Designing a minibinder for a 4-fold beta flower protein

How does a helical binder grip a loop full of prolines? Proline offers a nonpolar ring but no backbone NH to donate a hydrogen bond, so a partner must work with ring faces, carbonyl oxygens and the residues in between. This is the problem posed by the 4-fold beta flower protein from Clostridia. All structures and binding effects here are computed rather than measured, and they could be mistaken.

Target sequence: MVIYYNKRGKASVYFQNKHIFDLKGIPLAFVNNNAVYNLRGKHLGYFENGWIRDKYNRAVLYTDSYTGFGPVPPIHEIAPIPSIPAIPPIPPIPPIAPIPPVATSTWSTIDALEFFEQ

Starting minibinder: SNLMPMEQLEDHFDGYIVLLNELLEEAEEEGDSKKGKMARKKAKKNFKLMKKHLKRVKKLMSKKQIKELKKWLLKKANKYARKFVDDLFKGYQ

Predicted structure:
Amino acid sequence: MVIYYNKRGKASVYFQNKHIFDLKGIPLAFVNNNAVYNLRGKHLGYFENGWIRDKYNRAVLYTDSYTGFGPVPPIHEIAPIPSIPAIPPIPPIPPIAPIPPVATSTWSTIDALEFFEQ
Amino acid sequence: SNLMPMEQLEDHFDGYIVLLNELLEEAEEEGDSKKGKMARKKAKKNFKLMKKHLKRVKKLMSKKQIKELKKWLLKKANKYARKFVDDLFKGYQ
């Protein structure tokens, strides 16, 4: 289980077993080959080097072990203990994801939880 | 069944065109400044990635879809990006 923090340093989601959950253990997304998909199989962005990034390759979320391109994240809160994850639905076959565009050192304009609701 | 749907192609290229628009606008606003030169460099790199991805997915596209994607990208391109979109599709018909 790996907790991801938003641009304000607030614990927002966690990653476990190729899936991303909210802190209540509700599945939001799945990860395949460094790409993030919603549960319907829509490509949302990228999952790499301790970052979750949008489809413009801008940072949405970070974890303690982040490396590579990105903004300087704030000191984050001490994460609450998340709920045990619900069993996620069987993911669809993920489509090919695009090659990530050029990286920037900027935050996405989308809110971290809104990012998964696309 | 062997072709990538147009909606997926649009999703794939949305990131590239939006970023290309933004970088080219910044390059124009900043002119010869350090920021402007960096924006132009990033725009060219982003275009190379866009080109690389088009070559990668071309095998999953029909001739009709190539024309449709070009039209879609031209509609989304700002005045600075239109030449890049035209160049992207050079030799693809």

The site comprises a target loop running from Pro95 to Thr104 and a patch formed by Lys55, Tyr56 and Arg58. The binder faces it with two helices. Every substitution is made in the binder, on the best design so far, called the current lead. The starting design is the first lead.

1. What is the likely effect of leucine in place of Asn46? Prediction: a large loss in binding. Asn46, on the second helix, rests against the target's Val102. Leucine might seem a natural partner for valine, yet the design has no reliable bound arrangement, so the cause stays unclear. The starting design remains the lead.

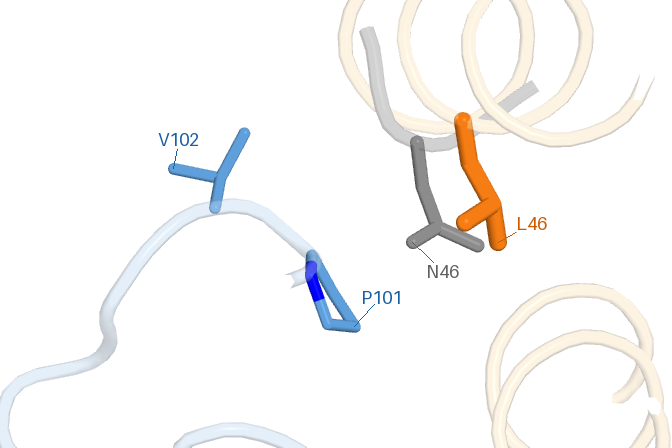
Leucine in place of Asn46 near the target's Pro101 and Val102, with the old side chain gray, the new one orange and target residues blue. Throughout, dashed lines are the polar contacts of just the one model drawn; the text counts only contacts that most of the models share.

2. Does asparagine in place of His12 improve on the current lead? Prediction: yes, an improvement. On the first helix, His12 hydrogen-bonds to the backbone of the target's Ile96 and touches Ile96, Ala97 and Pro98. Asparagine keeps the bond and the Pro98 contact while shedding the rest. A compact amide may simply fit this backbone more easily. Asn12 is carried forward.

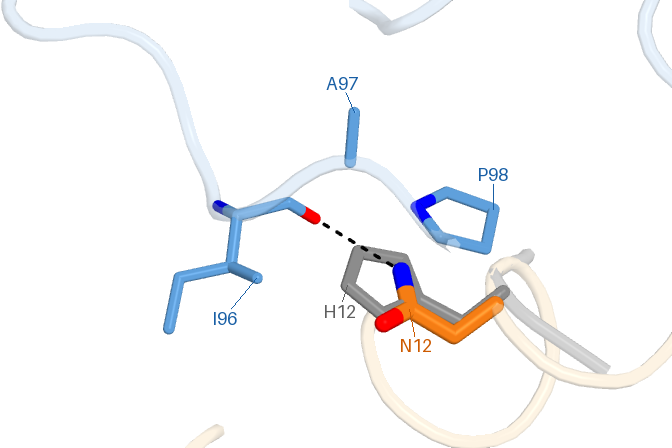
Asparagine in place of His12, beside the target's Ile96, Ala97 and Pro98.

3. Are valine in place of Tyr16, glutamine in place of Glu22 and phenylalanine in place of His53 together a gain or a loss? Prediction: seemingly a large loss, with no dependable placement on the target. In the lead, Tyr16 lies on the target's Pro98 and Pro101 and bonds to the Ile99 backbone, Glu22 pairs with Arg58, and His53 touches Pro98 and Ile99. No single substitution can be blamed.

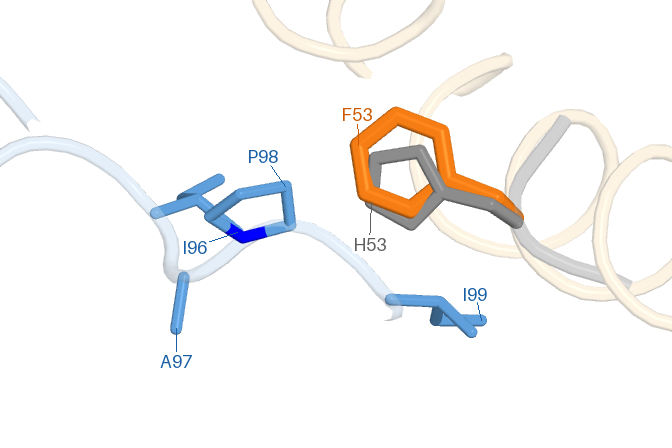
Phenylalanine in place of His53, with the target's Ile96 through Ile99.

4. Would passing over tryptophan in place of Asn12, with phenylalanine in place of both Asp14 and Lys52, mean missing a better binder? Prediction: no, binding declines sharply, and no convincing complex forms. The lead's Asn12 bonds to the target's Ile96 backbone, Asp14 engages Lys55 and Tyr56, and Lys52 leans on Ile99. Bulky rings may crowd these places, but their effects cannot be separated.

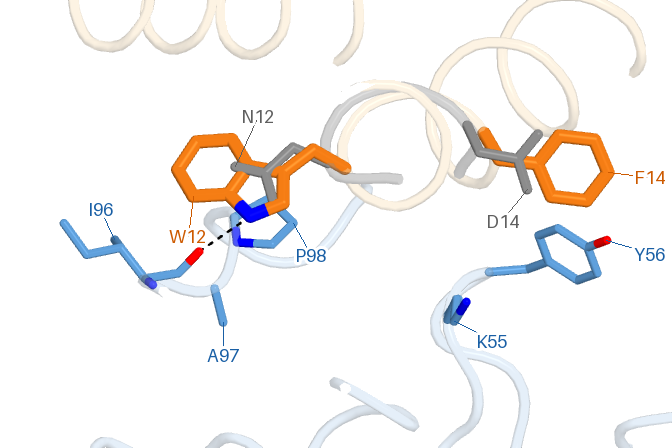
Tryptophan in place of Asn12 and phenylalanine in place of Asp14, with the target's Lys55, Tyr56 and Ile96 through Pro98.

5. What is the likely effect of arginine in place of Asn12? Prediction: a loss in binding. Arginine retains the hydrogen bond to the target's Ile96 and the contact with Pro98. New interactions appear, including a salt bridge from binder Asp11 to target Lys42, but binder Gln8 leaves Pro95 and Tyr16 leaves Pro98. The long, charged side chain may disturb its neighbours' seating on the prolines.

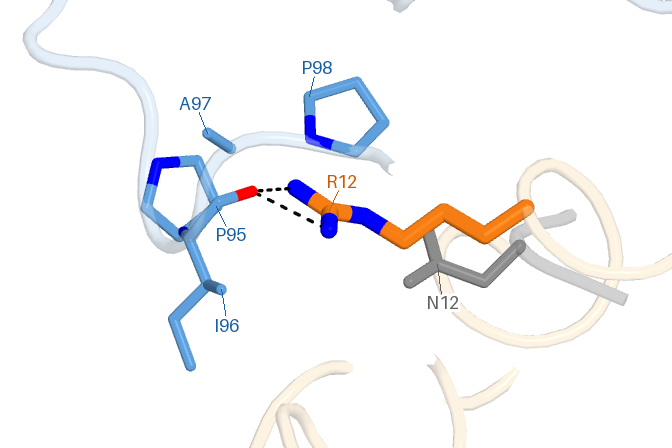
Arginine in place of Asn12, with the target's Pro95 through Pro98.

6. Is asparagine in place of Leu49 a step up from the current lead? Prediction: no, a large step backward. Leu49, on the second helix, covers the target's Pro101, whereas the variant cannot be placed with confidence. A short polar group is probably a poor cover for a nonpolar ring.

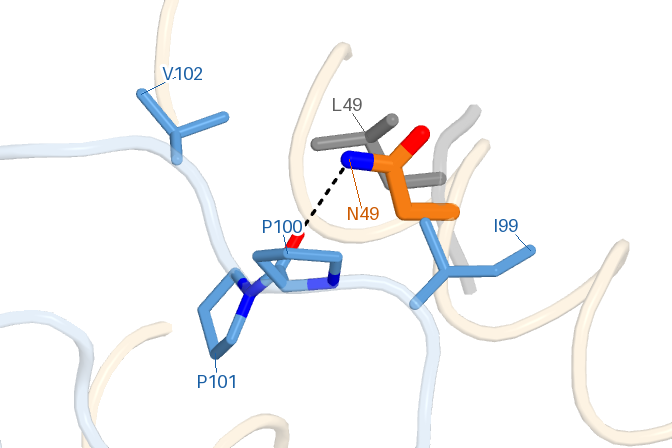
Asparagine in place of Leu49, with the target's Ile99 through Val102.

7. Is tryptophan in place of His53 a gain or a loss? Prediction: seemingly neither. Histidine touches the target's Pro98 and Ile99, and the larger indole also reaches Ile96 and Ala97. Meanwhile binder Asn12 loses its hydrogen bond to the Ile96 backbone, which may cancel the benefit of wider packing. The lead keeps His53.

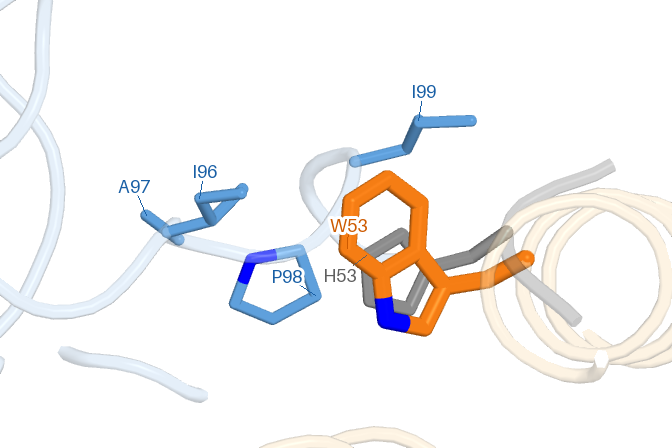
Tryptophan in place of His53, with the target's Ile96 through Ile99.

8. Would skipping glutamate in place of Asp14 mean missing a better binder? Prediction: no, it binds about the same. Glutamate preserves the salt bridge to the target's Lys55 but gives up aspartate's packing on that lysine and its hydrogen bond to Tyr56. This first-helix position seems to accept either acid, and Asp14 stays.

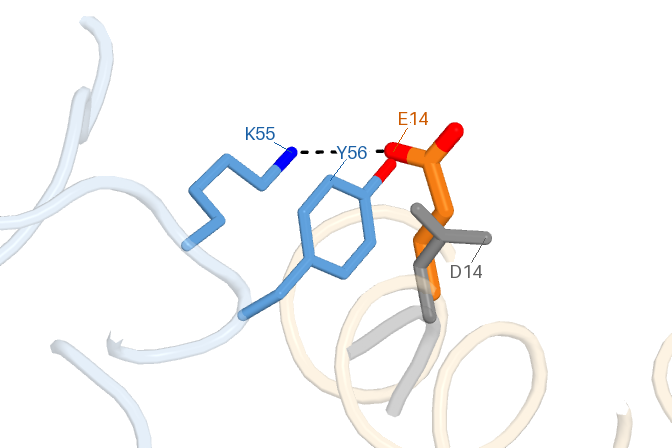
Glutamate in place of Asp14, near the target's Lys55 and Tyr56.

9. What is alanine in place of Arg56 likely to do? Prediction: weaken binding. The binder's Arg56 reaches from the second helix to lie against the target's Ile99, while alanine makes no lasting contact. Arginine's long hydrocarbon stem probably supplies packing that a methyl group cannot.

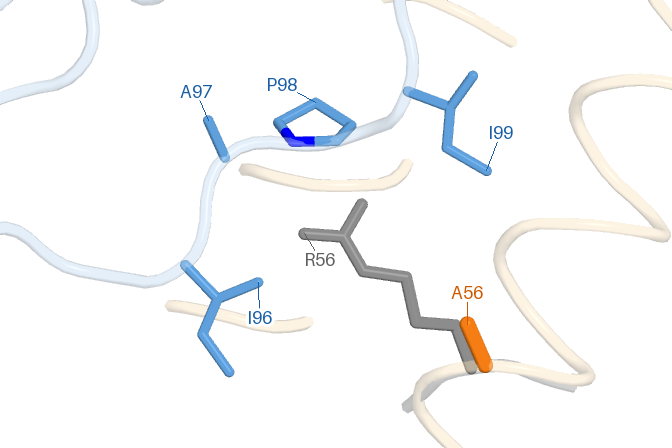
Alanine in place of Arg56, with the target's Ile96 through Ile99.

10. Does arginine in place of Glu22 improve on the current lead? Prediction: no, it is far worse, with no trustworthy bound arrangement. Glu22, on the first helix, forms a salt bridge with Arg58 on a target strand. Reversing the charge presumably turns attraction into repulsion.

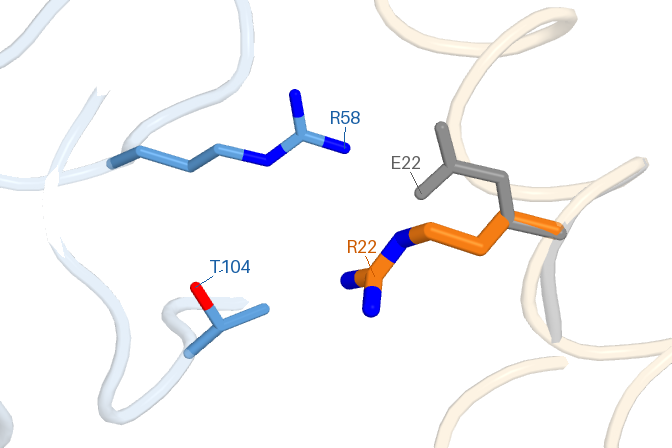
Arginine in place of Glu22, laid onto the earlier design's pose, with the target's Arg58 and Thr104.

11. Is asparagine in place of His53 a gain or a loss? Prediction: seemingly a gain. Asparagine stays against the target's Pro98 and trades packing on Ile99 for a hydrogen bond to its backbone. Binder Leu19 also gains contact with Pro101, and Asn46 bonds to the Val102 backbone. The small amide may let the loop settle more snugly. Asn53 joins Asn12 in the new lead.

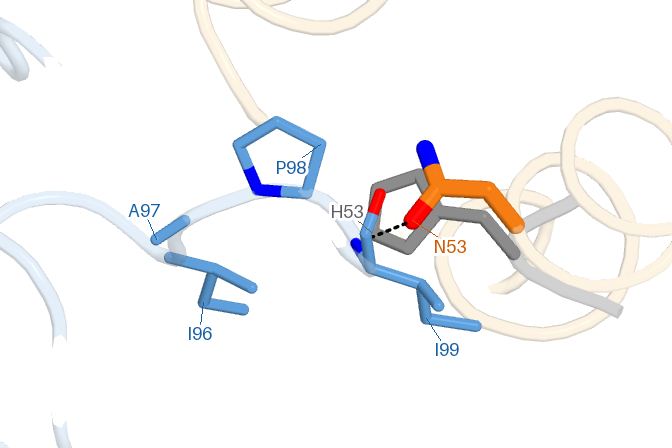
Asparagine in place of His53, with the target's Ile96 through Ile99.

12. Would leaving out valine in place of Met4, glutamate in place of Gln8 and isoleucine in place of Glu22 mean missing a better binder? Prediction: no, binding falls steeply. Glu8 keeps glutamine's contact with the target's Pro95 and adds a bond to the Ile96 backbone. However, Val4 lacks methionine's contact with Ile96, Ile22 cannot pair with Arg58, and binder Asn46 loses its bond to Val102. The missing salt bridge is a plausible contributor, though this design does not isolate it.

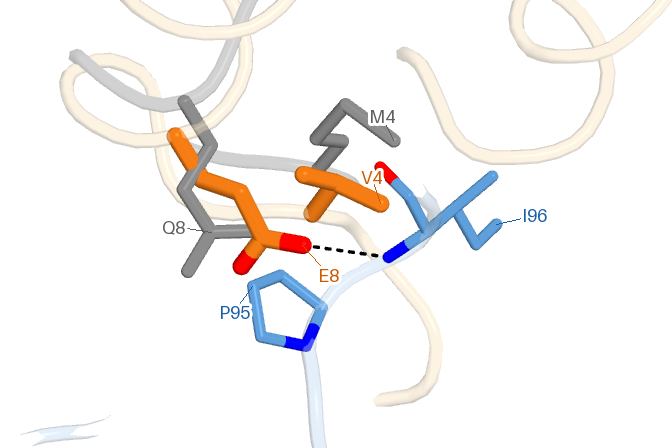
Glutamate in place of Gln8 and valine in place of Met4, near the target's Pro95 and Ile96.

13. What is the likely effect of glutamine in place of Asn12, with phenylalanine in place of both Leu23 and Leu60? Prediction: a gain in binding. Gln12 retains the bond to the target's Ile96 backbone and the Pro98 contact. Where the leucines only graze the target, Phe23 on the first helix now presses on Val102, and Phe60, in a binder loop, on Ile96. Binder Met4 loses its Ile96 contact and Asn46 its Val102 bond. Fuller nonpolar coverage may outweigh these losses, but the credit belongs to the set. All three are carried forward.

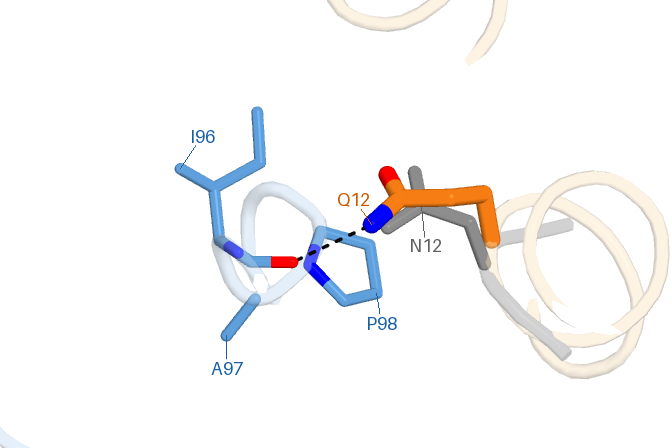
Glutamine in place of Asn12, with the target's Ile96, Ala97 and Pro98.

14. Do serine in place of Tyr16, phenylalanine in place of Lys52 and valine in place of Arg56 improve on the current lead? Prediction: no, a large step backward, leaving no credible complex. All three original residues meet the target's Ile99, with Tyr16 also covering Pro98 and Pro101 and Arg56 bonding to the Ala97 backbone. Serine and valine probably lack the necessary reach, although the individual costs are unknown.

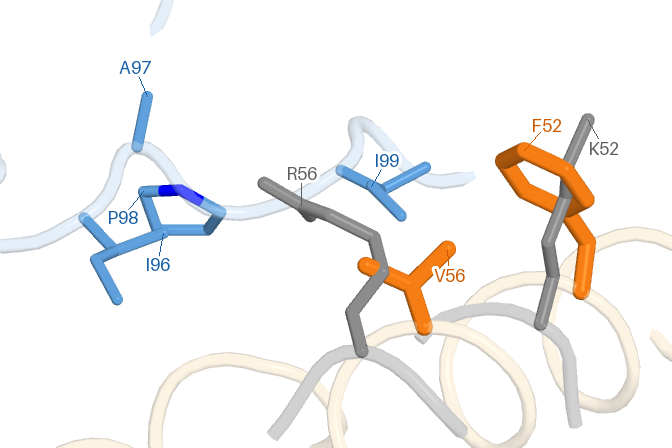
Valine in place of Arg56 and phenylalanine in place of Lys52, with the target's Ile96 through Ile99.

15. Are aspartate in place of Gln8, proline in place of Leu19 and histidine in place of Asn53 a gain or a loss? Prediction: seemingly a loss. Asp8 falls away from the target's Pro95, Pro19 keeps Tyr56 but loses Pro101, and His53 keeps Pro98 without the Ile99 backbone bond. Binder Arg56 does gain contact with Ile96. Undoing the earlier gain at position 53 likely contributes, and proline may also strain the first helix.

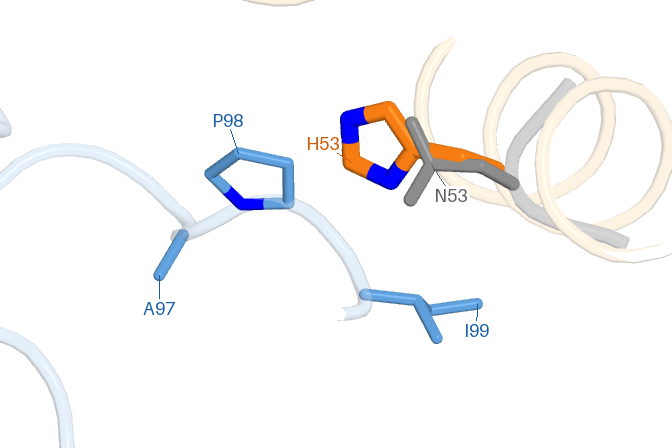
Histidine in place of Asn53, with the target's Ala97, Pro98 and Ile99.

16. Would setting aside methionine in place of Gln8 mean missing a better binder? Prediction: no, binding declines. Both side chains rest on the target's Pro95 from the first helix, so the contacts do not explain the difference. Gln8 stays.

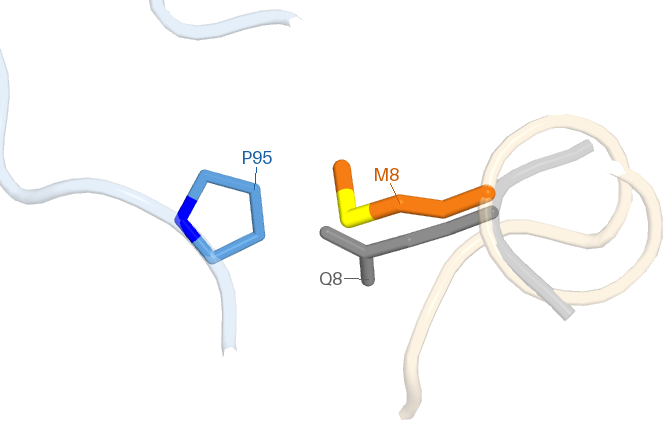
Methionine in place of Gln8, beside the target's Pro95.

17. What is the likely effect of lysine in place of Glu22? Prediction: a large loss in binding, with no well-defined placement. As with arginine, a positive group replaces the acid that pairs with the target's Arg58. The agreement suggests that charge matters here more than side-chain shape.

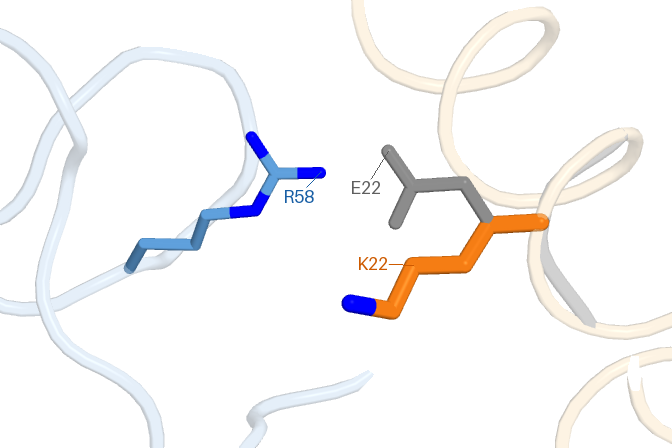
Lysine in place of Glu22, laid onto the earlier design's pose, with the target's Arg58.

18. Does glutamine in place of Leu49 improve on the current lead? Prediction: no, it is far worse. Glutamine forms a hydrogen bond to the target's Pro100 backbone but abandons leucine's packing on Pro101 and Val102, and binder Lys52 loses Ile99. Together with the asparagine result, this suggests that the position needs nonpolar bulk.

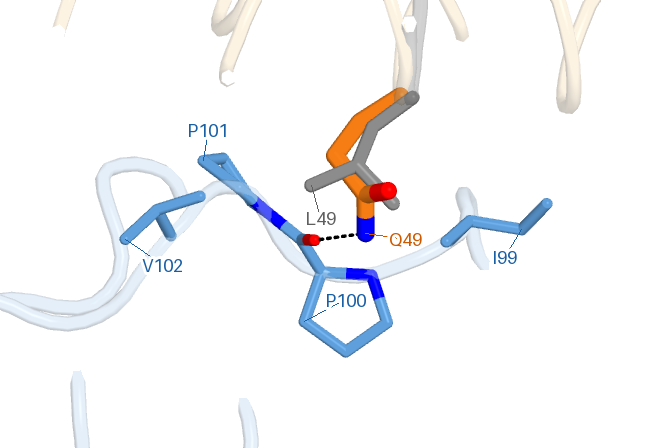
Glutamine in place of Leu49, with the target's Ile99 through Val102.

The best overall is design 13, predicted to bind far better than the start, with a confidently modelled interface. It differs from the start by Gln12, Phe23, Asn53 and Phe60.

Final sequence: SNLMPMEQLEDQFDGYIVLLNEFLEEAEEEGDSKKGKMARKKAKKNFKLMKKNLKRVKKFMSKKQIKELKKWLLKKANKYARKFVDDLFKGYQ

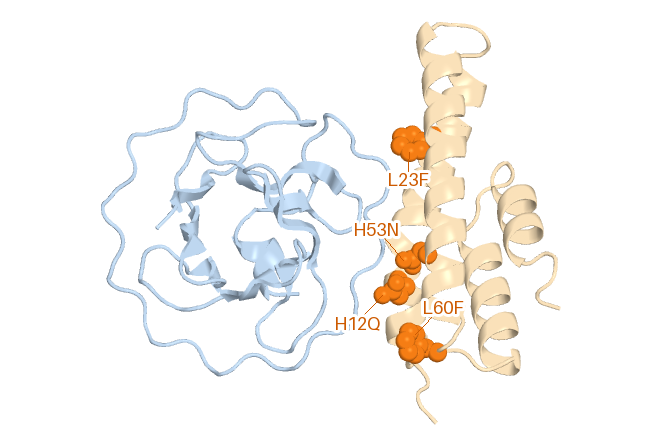
The whole final complex, with the target pale blue, the binder pale orange and side chains that differ from the start as orange spheres.

What does this target want from a binder? The predictions favor nonpolar cover for its loop, combined with neutral amides that bond to the loop's backbone. Binder Leu49 covers Pro101 and Val102, while an asparagine or glutamine at position 12 bonds to Ile96 and Asn53 bonds to Ile99. The binder's long Arg56 lies along Ile99, Gln8 meets Pro95, and Asn46 sits by Val102. Tyr16 on the prolines and the phenylalanines at 23 and 60 also belong to the best design, although none is tested alone.

Beside the loop, the predictions favor glutamate at binder position 22, facing the target's Arg58, and accept either acid at 14, near Lys55 and Tyr56. They argue against positive charge at 22, amides at 49, arginine at 12 and alanine at 56. Nor is extra nonpolar surface a dependable route to stronger predicted binding: leucine at 46 and methionine at 8 both lose ground, and tryptophan at 53 gains nothing.